# Mutating a minibinder against TnsA

The target is the heteromeric transposase endonuclease subunit TnsA from Betaproteobacteria.

Target sequence: MPVRKIPKNYVSVTGIFSSAKNGKSLGYESLLERDLMILLEFDDAVERFEEQPVKIPVVVNGKKVKPYTPDILIHYRPQSSGEVQRPVLGEVKVTSDLKKHKVKYAPKFAAASLYAEERGWDWRKFTENDIRTDYLENLKFLREYHSAEPDETLLNEVMTYLQNARSSVTIESLLQALCPTDDRQLYIAPAIWYLLATKRIVANLKKPLDMKTKLSLSKE

Starting binder: MSRKERKKKEKEKEQKKNEKKAEKLVKELEKELAKVGPDEITPKIDELLKELPKVLLYMQMKQMFSDAYKKQKKVFMRVFKRKMRLQ

Here is the predicted structure of the unmutated complex.
Amino acid sequence: MPVRKIPKNYVSVTGIFSSAKNGKSLGYESLLERDLMILLEFDDAVERFEEQPVKIPVVVNGKKVKPYTPDILIHYRPQSSGEVQRPVLGEVKVTSDLKKHKVKYAPKFAAASLYAEERGWDWRKFTENDIRTDYLENLKFLREYHSAEPDETLLNEVMTYLQNARSSVTIESLLQALCPTDDRQLYIAPAIWYLLATKRIVANLKKPLDMKTKLSLSKE
Amino acid sequence: MSRKERKKKEKEKEQKKNEKKAEKLVKELEKELAKVGPDEITPKIDELLKELPKVLLYMQMKQMFSDAYKKQKKVFMRVFKRKMRLQ
Repeated sequence: MPVRKIPKNYVSVTGIFSSAKNGKSLGYESLLERDLMILLEFDDAVERFEEQPVKIPVVVNGKKVKPYTPDILIHYRPQSSGEVQRPVLGEVKVTSDLKKHKVKYAPKFAAASLYAEERGWDWRKFTENDIRTDYLENLKFLREYHSAEPDETLLNEVMTYLQNARSSVTIESLLQALCPTDDRQLYIAPAIWYLLATKRIVANLKKPLDMKTKLSLSKE
Repeated sequence: MSRKERKKKEKEKEQKKNEKKAEKLVKELEKELAKVGPDEITPKIDELLKELPKVLLYMQMKQMFSDAYKKQKKVFMRVFKRKMRLQ
């Protein structure tokens, strides 16, 4: 739950992000912030995240000013080694805004960095360069398929083929093997997307998905 | 024109080209469906069922999602399910 309420008369909330990972809906104030939440929702290393997590006192020229509320706090799951990555306290801004308002933001970001250090957290800024990538576009695509479970027979056909292949195969070769005529390909494709979205199979999502994308079974 | 603007314009042109191609196939499919009952698949309908998914799958993989795409996909899936039921 965010530490502050935004009165209706001063609302900057753009929308609501439904988060299965957090078990609730989260508010966002920009589309870039919503895009970050998509990345966090898909990242297995992330246990949970909170919008507007804390109010940080800020002092400028010896005077208290309006407290700063960063955009997000990210909590991570233990790694296989047992080690847990430090939580990340973050602000989401486009690069042009950061450049234009560098002086204005400096006291807020300095206060946030110190606040995070005192708690054993990392402080970080997230920009469109970090967030708006081919990876994000693939995740937006796959998110459409996460909740709509395909017919179990289709899932089994894909999984059995990949198990028997014993190596990665392209989407093209998978579809050709399961759909010797082209008319079945659009019927089976949602099963592939669902399996990628639920991580039962894996692909290199850092490049745009296409027919040459290689698929393999998830090792977990 | 910048490199980014050129790339965006090429993607938009490609998307419209594929939407038009799919729409032509869907219209022909609907025309052929009007000539038959709900339990019939003619050779012409079968031919269209082979061609339409090539265009739709390409659009899906390129993430060319529009209201047109959604409508075209729905028509294809309805007729394809008829073919599967009749086998």

All structures and binding outcomes here are computer predictions, not measurements.

## Trial 1: Q60L

Q: The binder's Q60, in helix 2, has unknown contacts because the starting design cannot be placed reliably on the target. Does Q60L favour binding or disfavour it?

A: The prediction disfavours it. Leucine cannot form glutamine's side-chain hydrogen bonds, which may matter here.

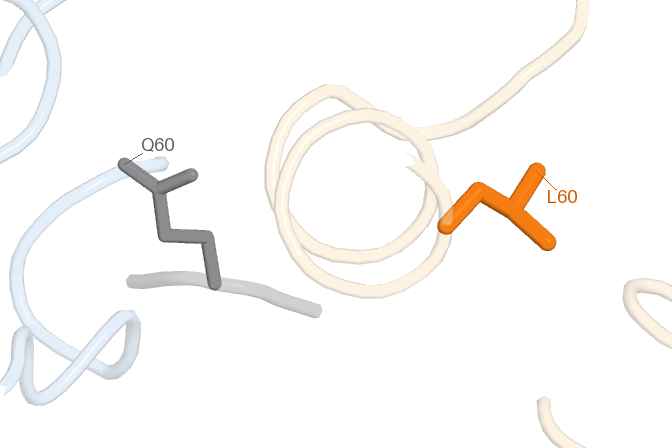
Q60L, with the old binder laid onto the new pose, the old side chain gray and the new one orange; target residues, otherwise blue, are too distant to draw. These views use one predicted model apiece and draw its polar contacts as dashes; the description keeps to bonds found in a majority of the models.

## Trial 2: L57Y

Q: If we make L57Y in the binder's helix 2, do we lose affinity?

A: Yes, predicted affinity falls. Tyrosine may be too bulky or polar to replace this leucine.

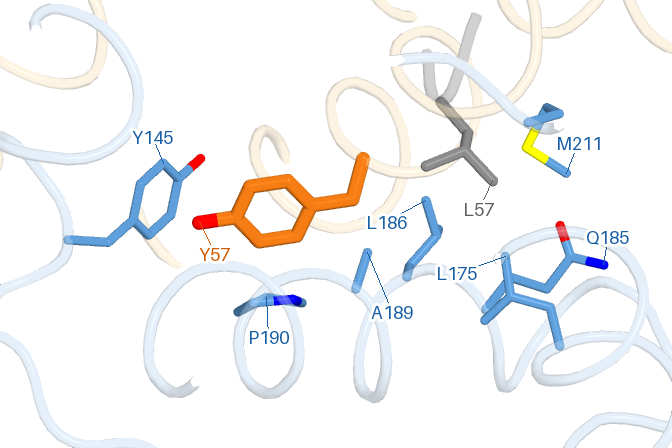
L57Y, with target residues including Q185, L186 and M211.

## Trial 3: L49F+K83Q

Q: L49F+K83Q adds a ring to the binder's helix 2 and removes a positive charge from helix 3. Does binding get worse or better?

A: Worse, the model suggests. Either mutation could be responsible.

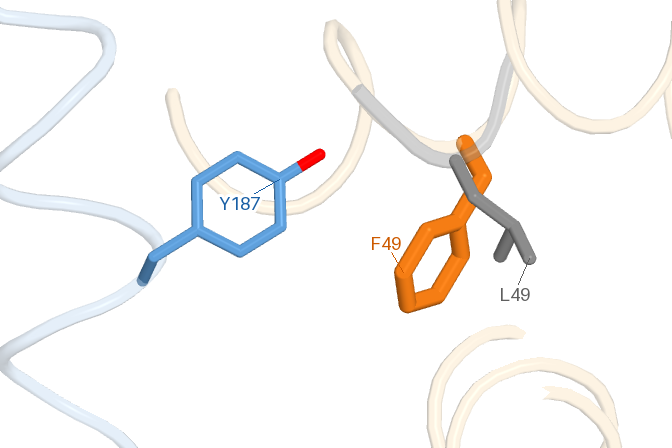
L49F and target Y187, with the old binder laid onto the new pose.

## Trial 4: F65L+K70Y

Q: How would binding shift if the binder took on F65L+K70Y, losing a ring in a loop and gaining one in helix 3?

A: It is predicted to weaken. No dependable structure shows why.

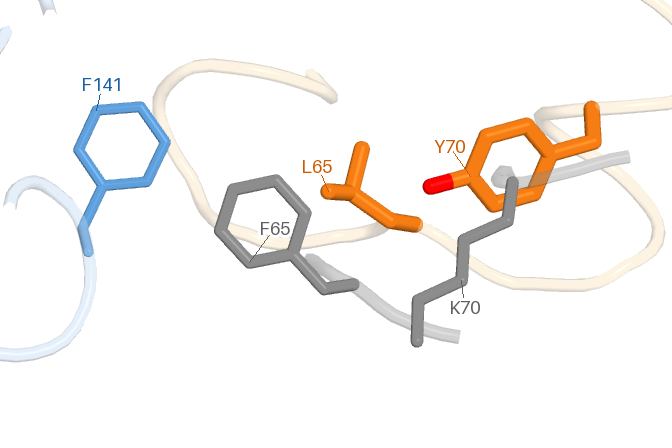
F65L+K70Y, with target F141.

## Trial 5: L56I+Q60V

Q: Would ordering L56I+Q60V, both in the binder's helix 2, give me a better binder?

A: No, a worse one is expected. Both new residues branch close to the backbone, which may destabilise the helix, and the Q60 amide is lost again.

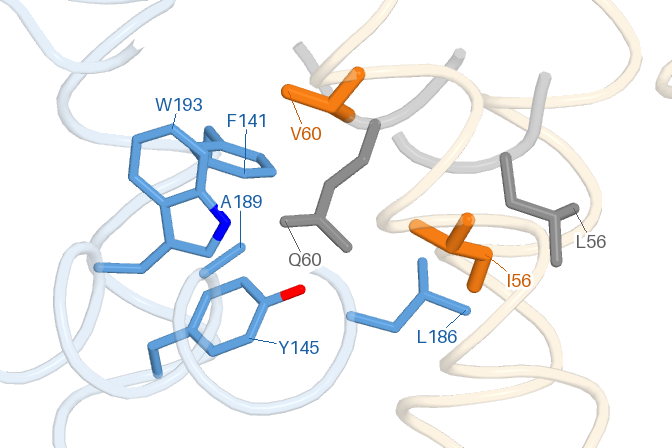
L56I+Q60V, with target residues including F141, L186 and W193.

## Trial 6: P53A+K83E

Q: P53A+K83E removes a proline from the binder's helix 2 and reverses a charge in helix 3. How does it bind compared with the parent sequence?

A: About equally in the model, so neither mutation is kept. Both may be neutral, or their effects may cancel.

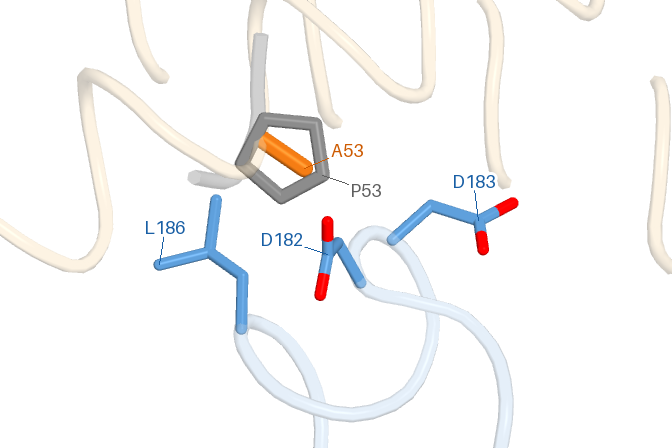
P53A, with target D182, D183 and L186.

## Trial 7: L56F+Q60M

Q: Does L56F+Q60M, which makes the binder's helix 2 more hydrophobic, favour binding or disfavour it?

A: It disfavours predicted binding. Every replacement of Q60 so far has fared worse, hinting that its amide matters, though L56F may contribute here.

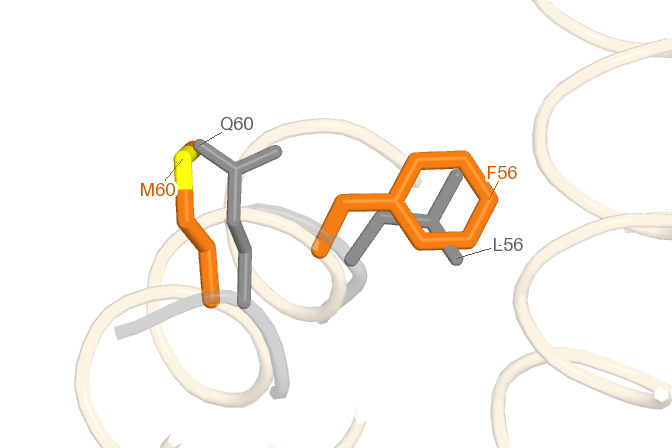
L56F+Q60M, with the old binder laid onto the new pose and no target residue near enough to draw.

## Trial 8: P53Y

Q: If we make P53Y in the binder's helix 2, do we lose affinity?

A: Yes, computed affinity drops. Removing proline often helps a helix, but tyrosine may be too large for this position.

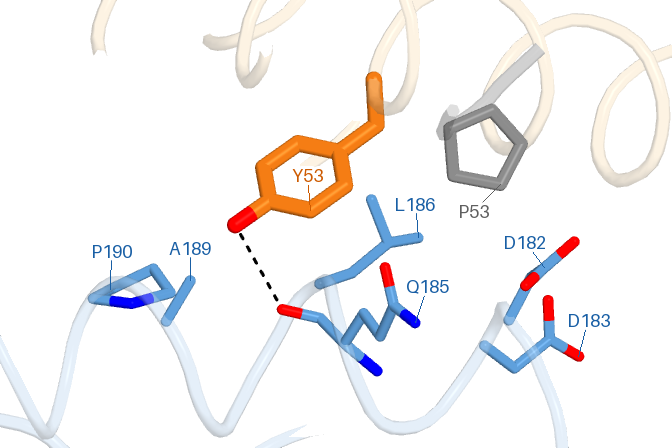
P53Y, with target residues including D182, D183 and L186.

## Trial 9: P53L+F80Y

Q: P53L+F80Y puts leucine into the binder's helix 2 and a hydroxyl on a helix 3 ring. Can you tell whether binding gets worse or better?

A: Most likely worse, by the prediction. Bulk at position 53 could again be the trouble, but F80Y cannot be ruled out.

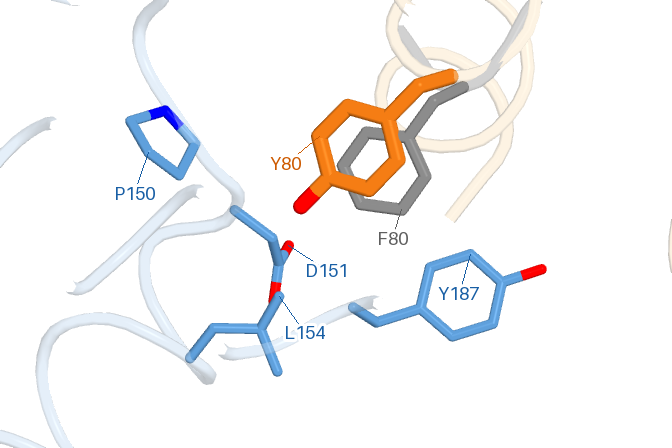
F80Y and target P150, D151, L154 and Y187, with the old binder laid onto the new pose.

## Trial 10: M61Y+M84V

Q: How would binding shift if the binder took on M61Y+M84V, replacing methionines in helices 2 and 3?

A: Modelled binding weakens. The stiffer replacements may fit less readily than flexible methionine.

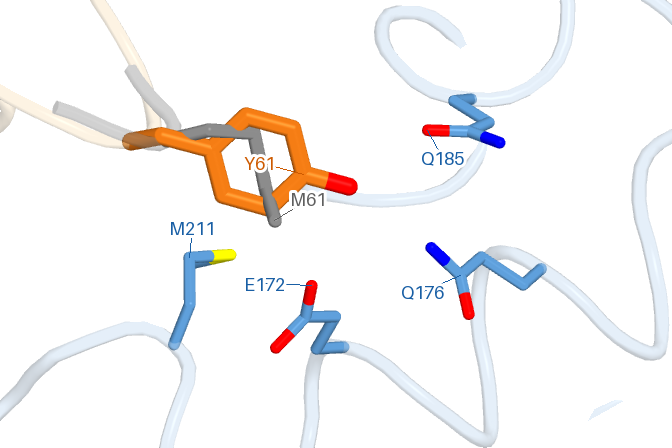
M61Y and target E172, Q176, Q185 and M211, with the old binder laid onto the new pose.

## Trial 11: Q63K+M84V

Q: Q63K+M84V pairs a positive charge in the binder's loop with the same helix 3 valine. Would ordering it give me a better binder?

A: No, it is predicted to be worse. M84V is common to both setbacks, but neither isolates it.

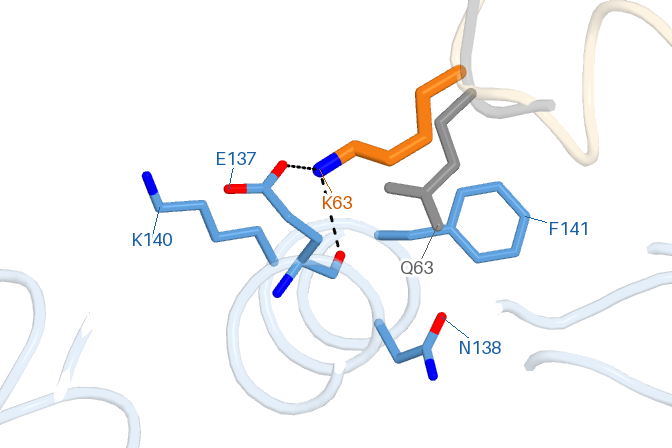
Q63K, with target E137, N138, K140 and F141.

## Trial 12: F76I

Q: With F76I in helix 3, how does the binder compare with the parent sequence?

A: It binds more weakly in the model. Isoleucine may lack the reach or flat surface of the ring.

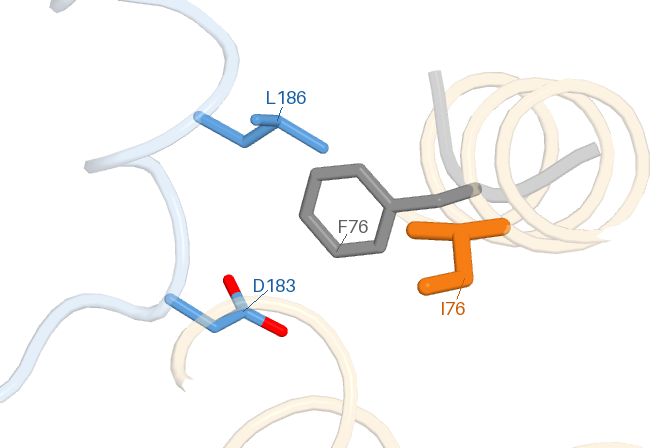
F76I, with target D183 and L186.

## Trial 13: M77W+F80Q

Q: M77W+F80Q enlarges one residue in the binder's helix 3 and makes another polar. Does it favour binding or disfavour it?

A: The calculation disfavours it, perhaps through crowding or lost hydrophobic surface. The pose remains uncertain, and the parent sequence is still the starting design.

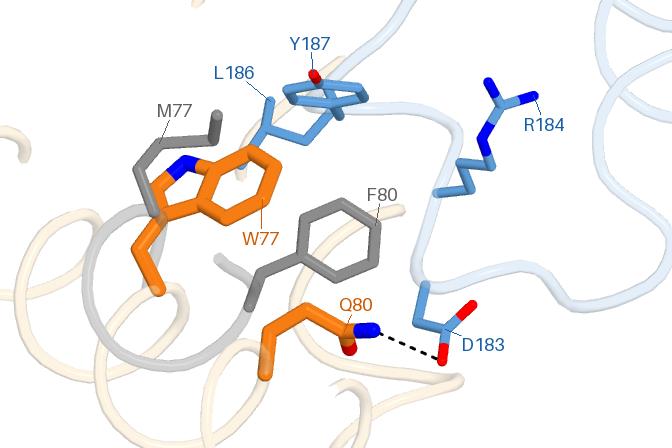
M77W+F80Q, with target D183, R184, L186 and Y187.

## Trial 14: K50Q+F65M

Q: Neither K50 in the binder's helix 2 nor F65 in its loop has reliably assigned contacts. If we make K50Q+F65M, do we lose affinity?

A: No, we gain predicted affinity, and both mutations enter the parent sequence. The binder now takes a defined position. Its Q50 hydrogen-bonds to the backbone of target D182 and D183, and also bonds to and rests against the D183 side chain. Its M65 lies against target F141.

Glutamine can both donate and accept hydrogen bonds, so it may anchor this end of the target helix better than lysine. Neither mutation is tested alone, however, so the credit belongs to the pair.

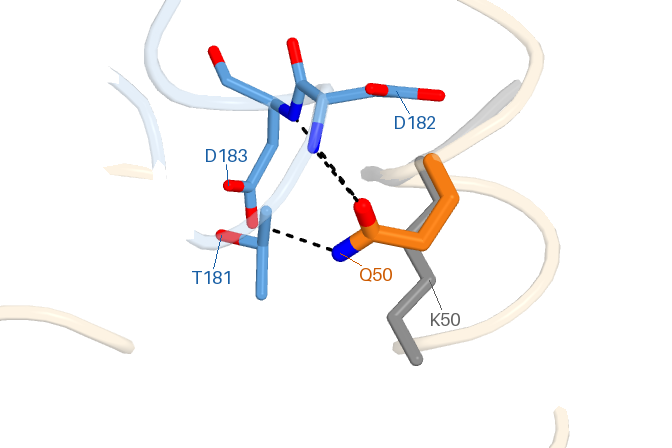
K50Q, with target T181, D182 and D183.

## Trial 15: M65Y

Q: The binder's loop residue M65 lies against target F141. Does binding get worse or better with M65Y?

A: Neither, the model suggests, so M65 stays. Tyrosine only grazes target F141 and Y145. Binder M61 gains a contact with target L209, while binder Q63 loses one with target E137. These small shifts may balance.

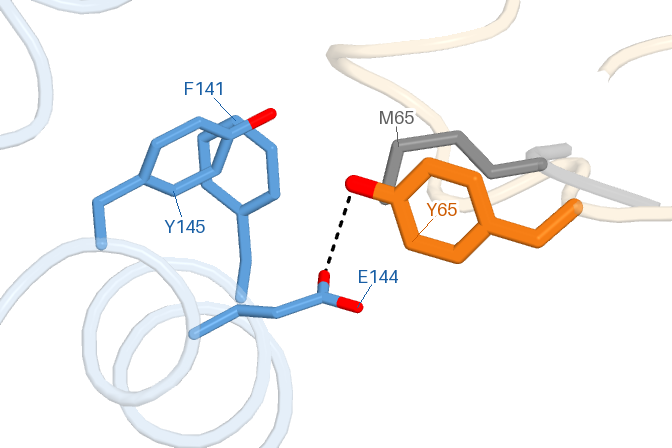
M65Y, with target F141, E144 and Y145.

## Trial 16: P53A

Q: P53, in the binder's helix 2, touches target D183 and L186. How would binding shift with P53A alone?

A: It is predicted to strengthen greatly, and P53A joins the parent sequence. Alanine keeps both contacts and adds target D182. Binder L49, L57 and K73 gain contacts with target D183, M211 and L186 respectively, though binder Q63 loses target E137.

Alanine restores the backbone hydrogen-bond donor that proline lacks while staying small, which probably lets the helix settle closer. In trial 6, K83E or the absence of K50Q+F65M may have hidden this benefit.

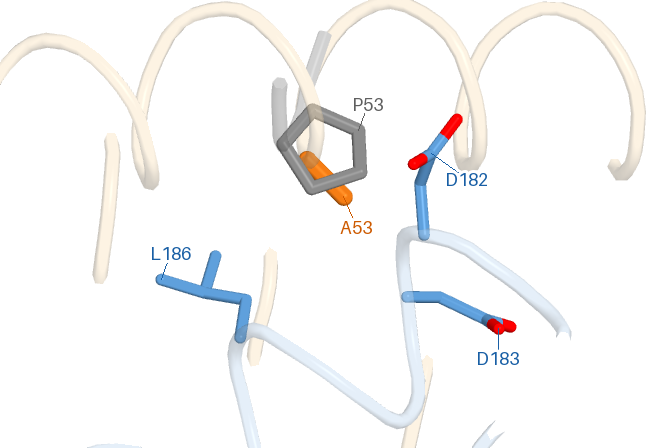
P53A, with target D182, D183 and L186.

## Trial 17: A53N

Q: The binder's A53 nestles against target D182, D183 and L186. Would ordering A53N give me a better binder?

A: No, a far worse one is predicted. Asparagine hydrogen-bonds to the backbone of target D182 and L186 and still touches D183, while binder L57 and M84 gain target Q185 and Y187 respectively. But binder K54, L57 and K73 lose their respective contacts with target D182, M211 and L186. The larger, polar side chain probably disturbs the close fit more than its hydrogen bonds repay.

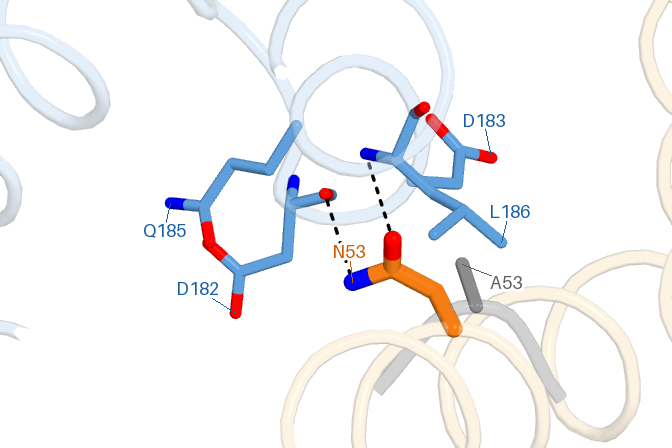
A53N, with target D182, D183, Q185 and L186.

## Trial 18: F76W

Q: F76, in the binder's helix 3, rests on target D183 and L186. How does the F76W variant bind compared with the parent sequence?

A: Predicted binding is about the same, so F76 stays. Tryptophan keeps both contacts and reaches target Y187, to no evident advantage. Taken with F76I, this suggests that either aromatic residue will serve.

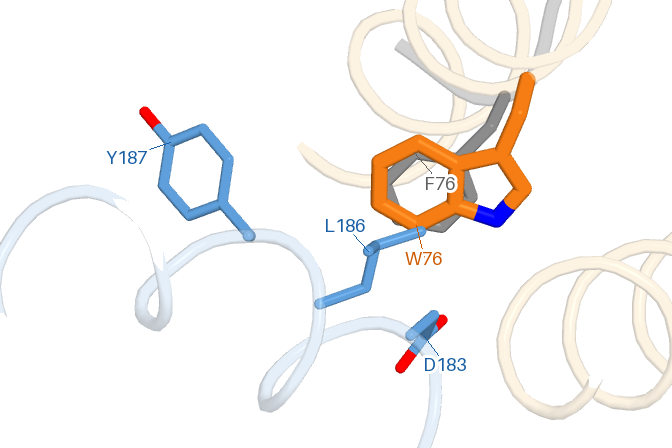
F76W, with target D183, L186 and Y187.

## What this target wants from a binder

The best design is K50Q+P53A+F65M, which has a confidently modelled interface and far better predicted binding than the start.

Final binder: MSRKERKKKEKEKEQKKNEKKAEKLVKELEKELAKVGPDEITPKIDELLQELAKVLLYMQMKQMMSDAYKKQKKVFMRVFKRKMRLQ

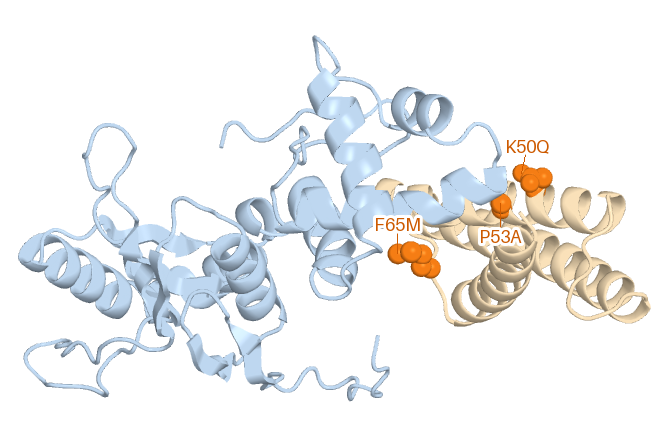
The final complex, with the target pale blue, the binder pale orange and the side chains that differ from the start as orange spheres.

The predictions favour a binder helix seated closely against target D182, D183 and L186. Small, helix-friendly A53 has the clearest support, with Q50 supplying hydrogen bonds a turn away. Further along, hydrophobic binder L56 and L57 cover target L186, and binder M61 meets target I171, W193 and M211. Binder Q60 and Q63 hydrogen-bond to target W193 and N138 respectively, and join binder M65 around target F141. Tyrosine does about as well at position 65.

In the binder's helix 3, the predictions favour an aromatic residue at position 76. Its M77 and F80 lie against target Y187, and its K83 forms a salt bridge with target D183, although none of these three is tested alone.

They argue against proline, asparagine or bulky residues at binder position 53, tyrosine at 57, nonpolar replacements at 60 and isoleucine at 76. Extra hydrogen bonds seem a poor trade when they cost close packing.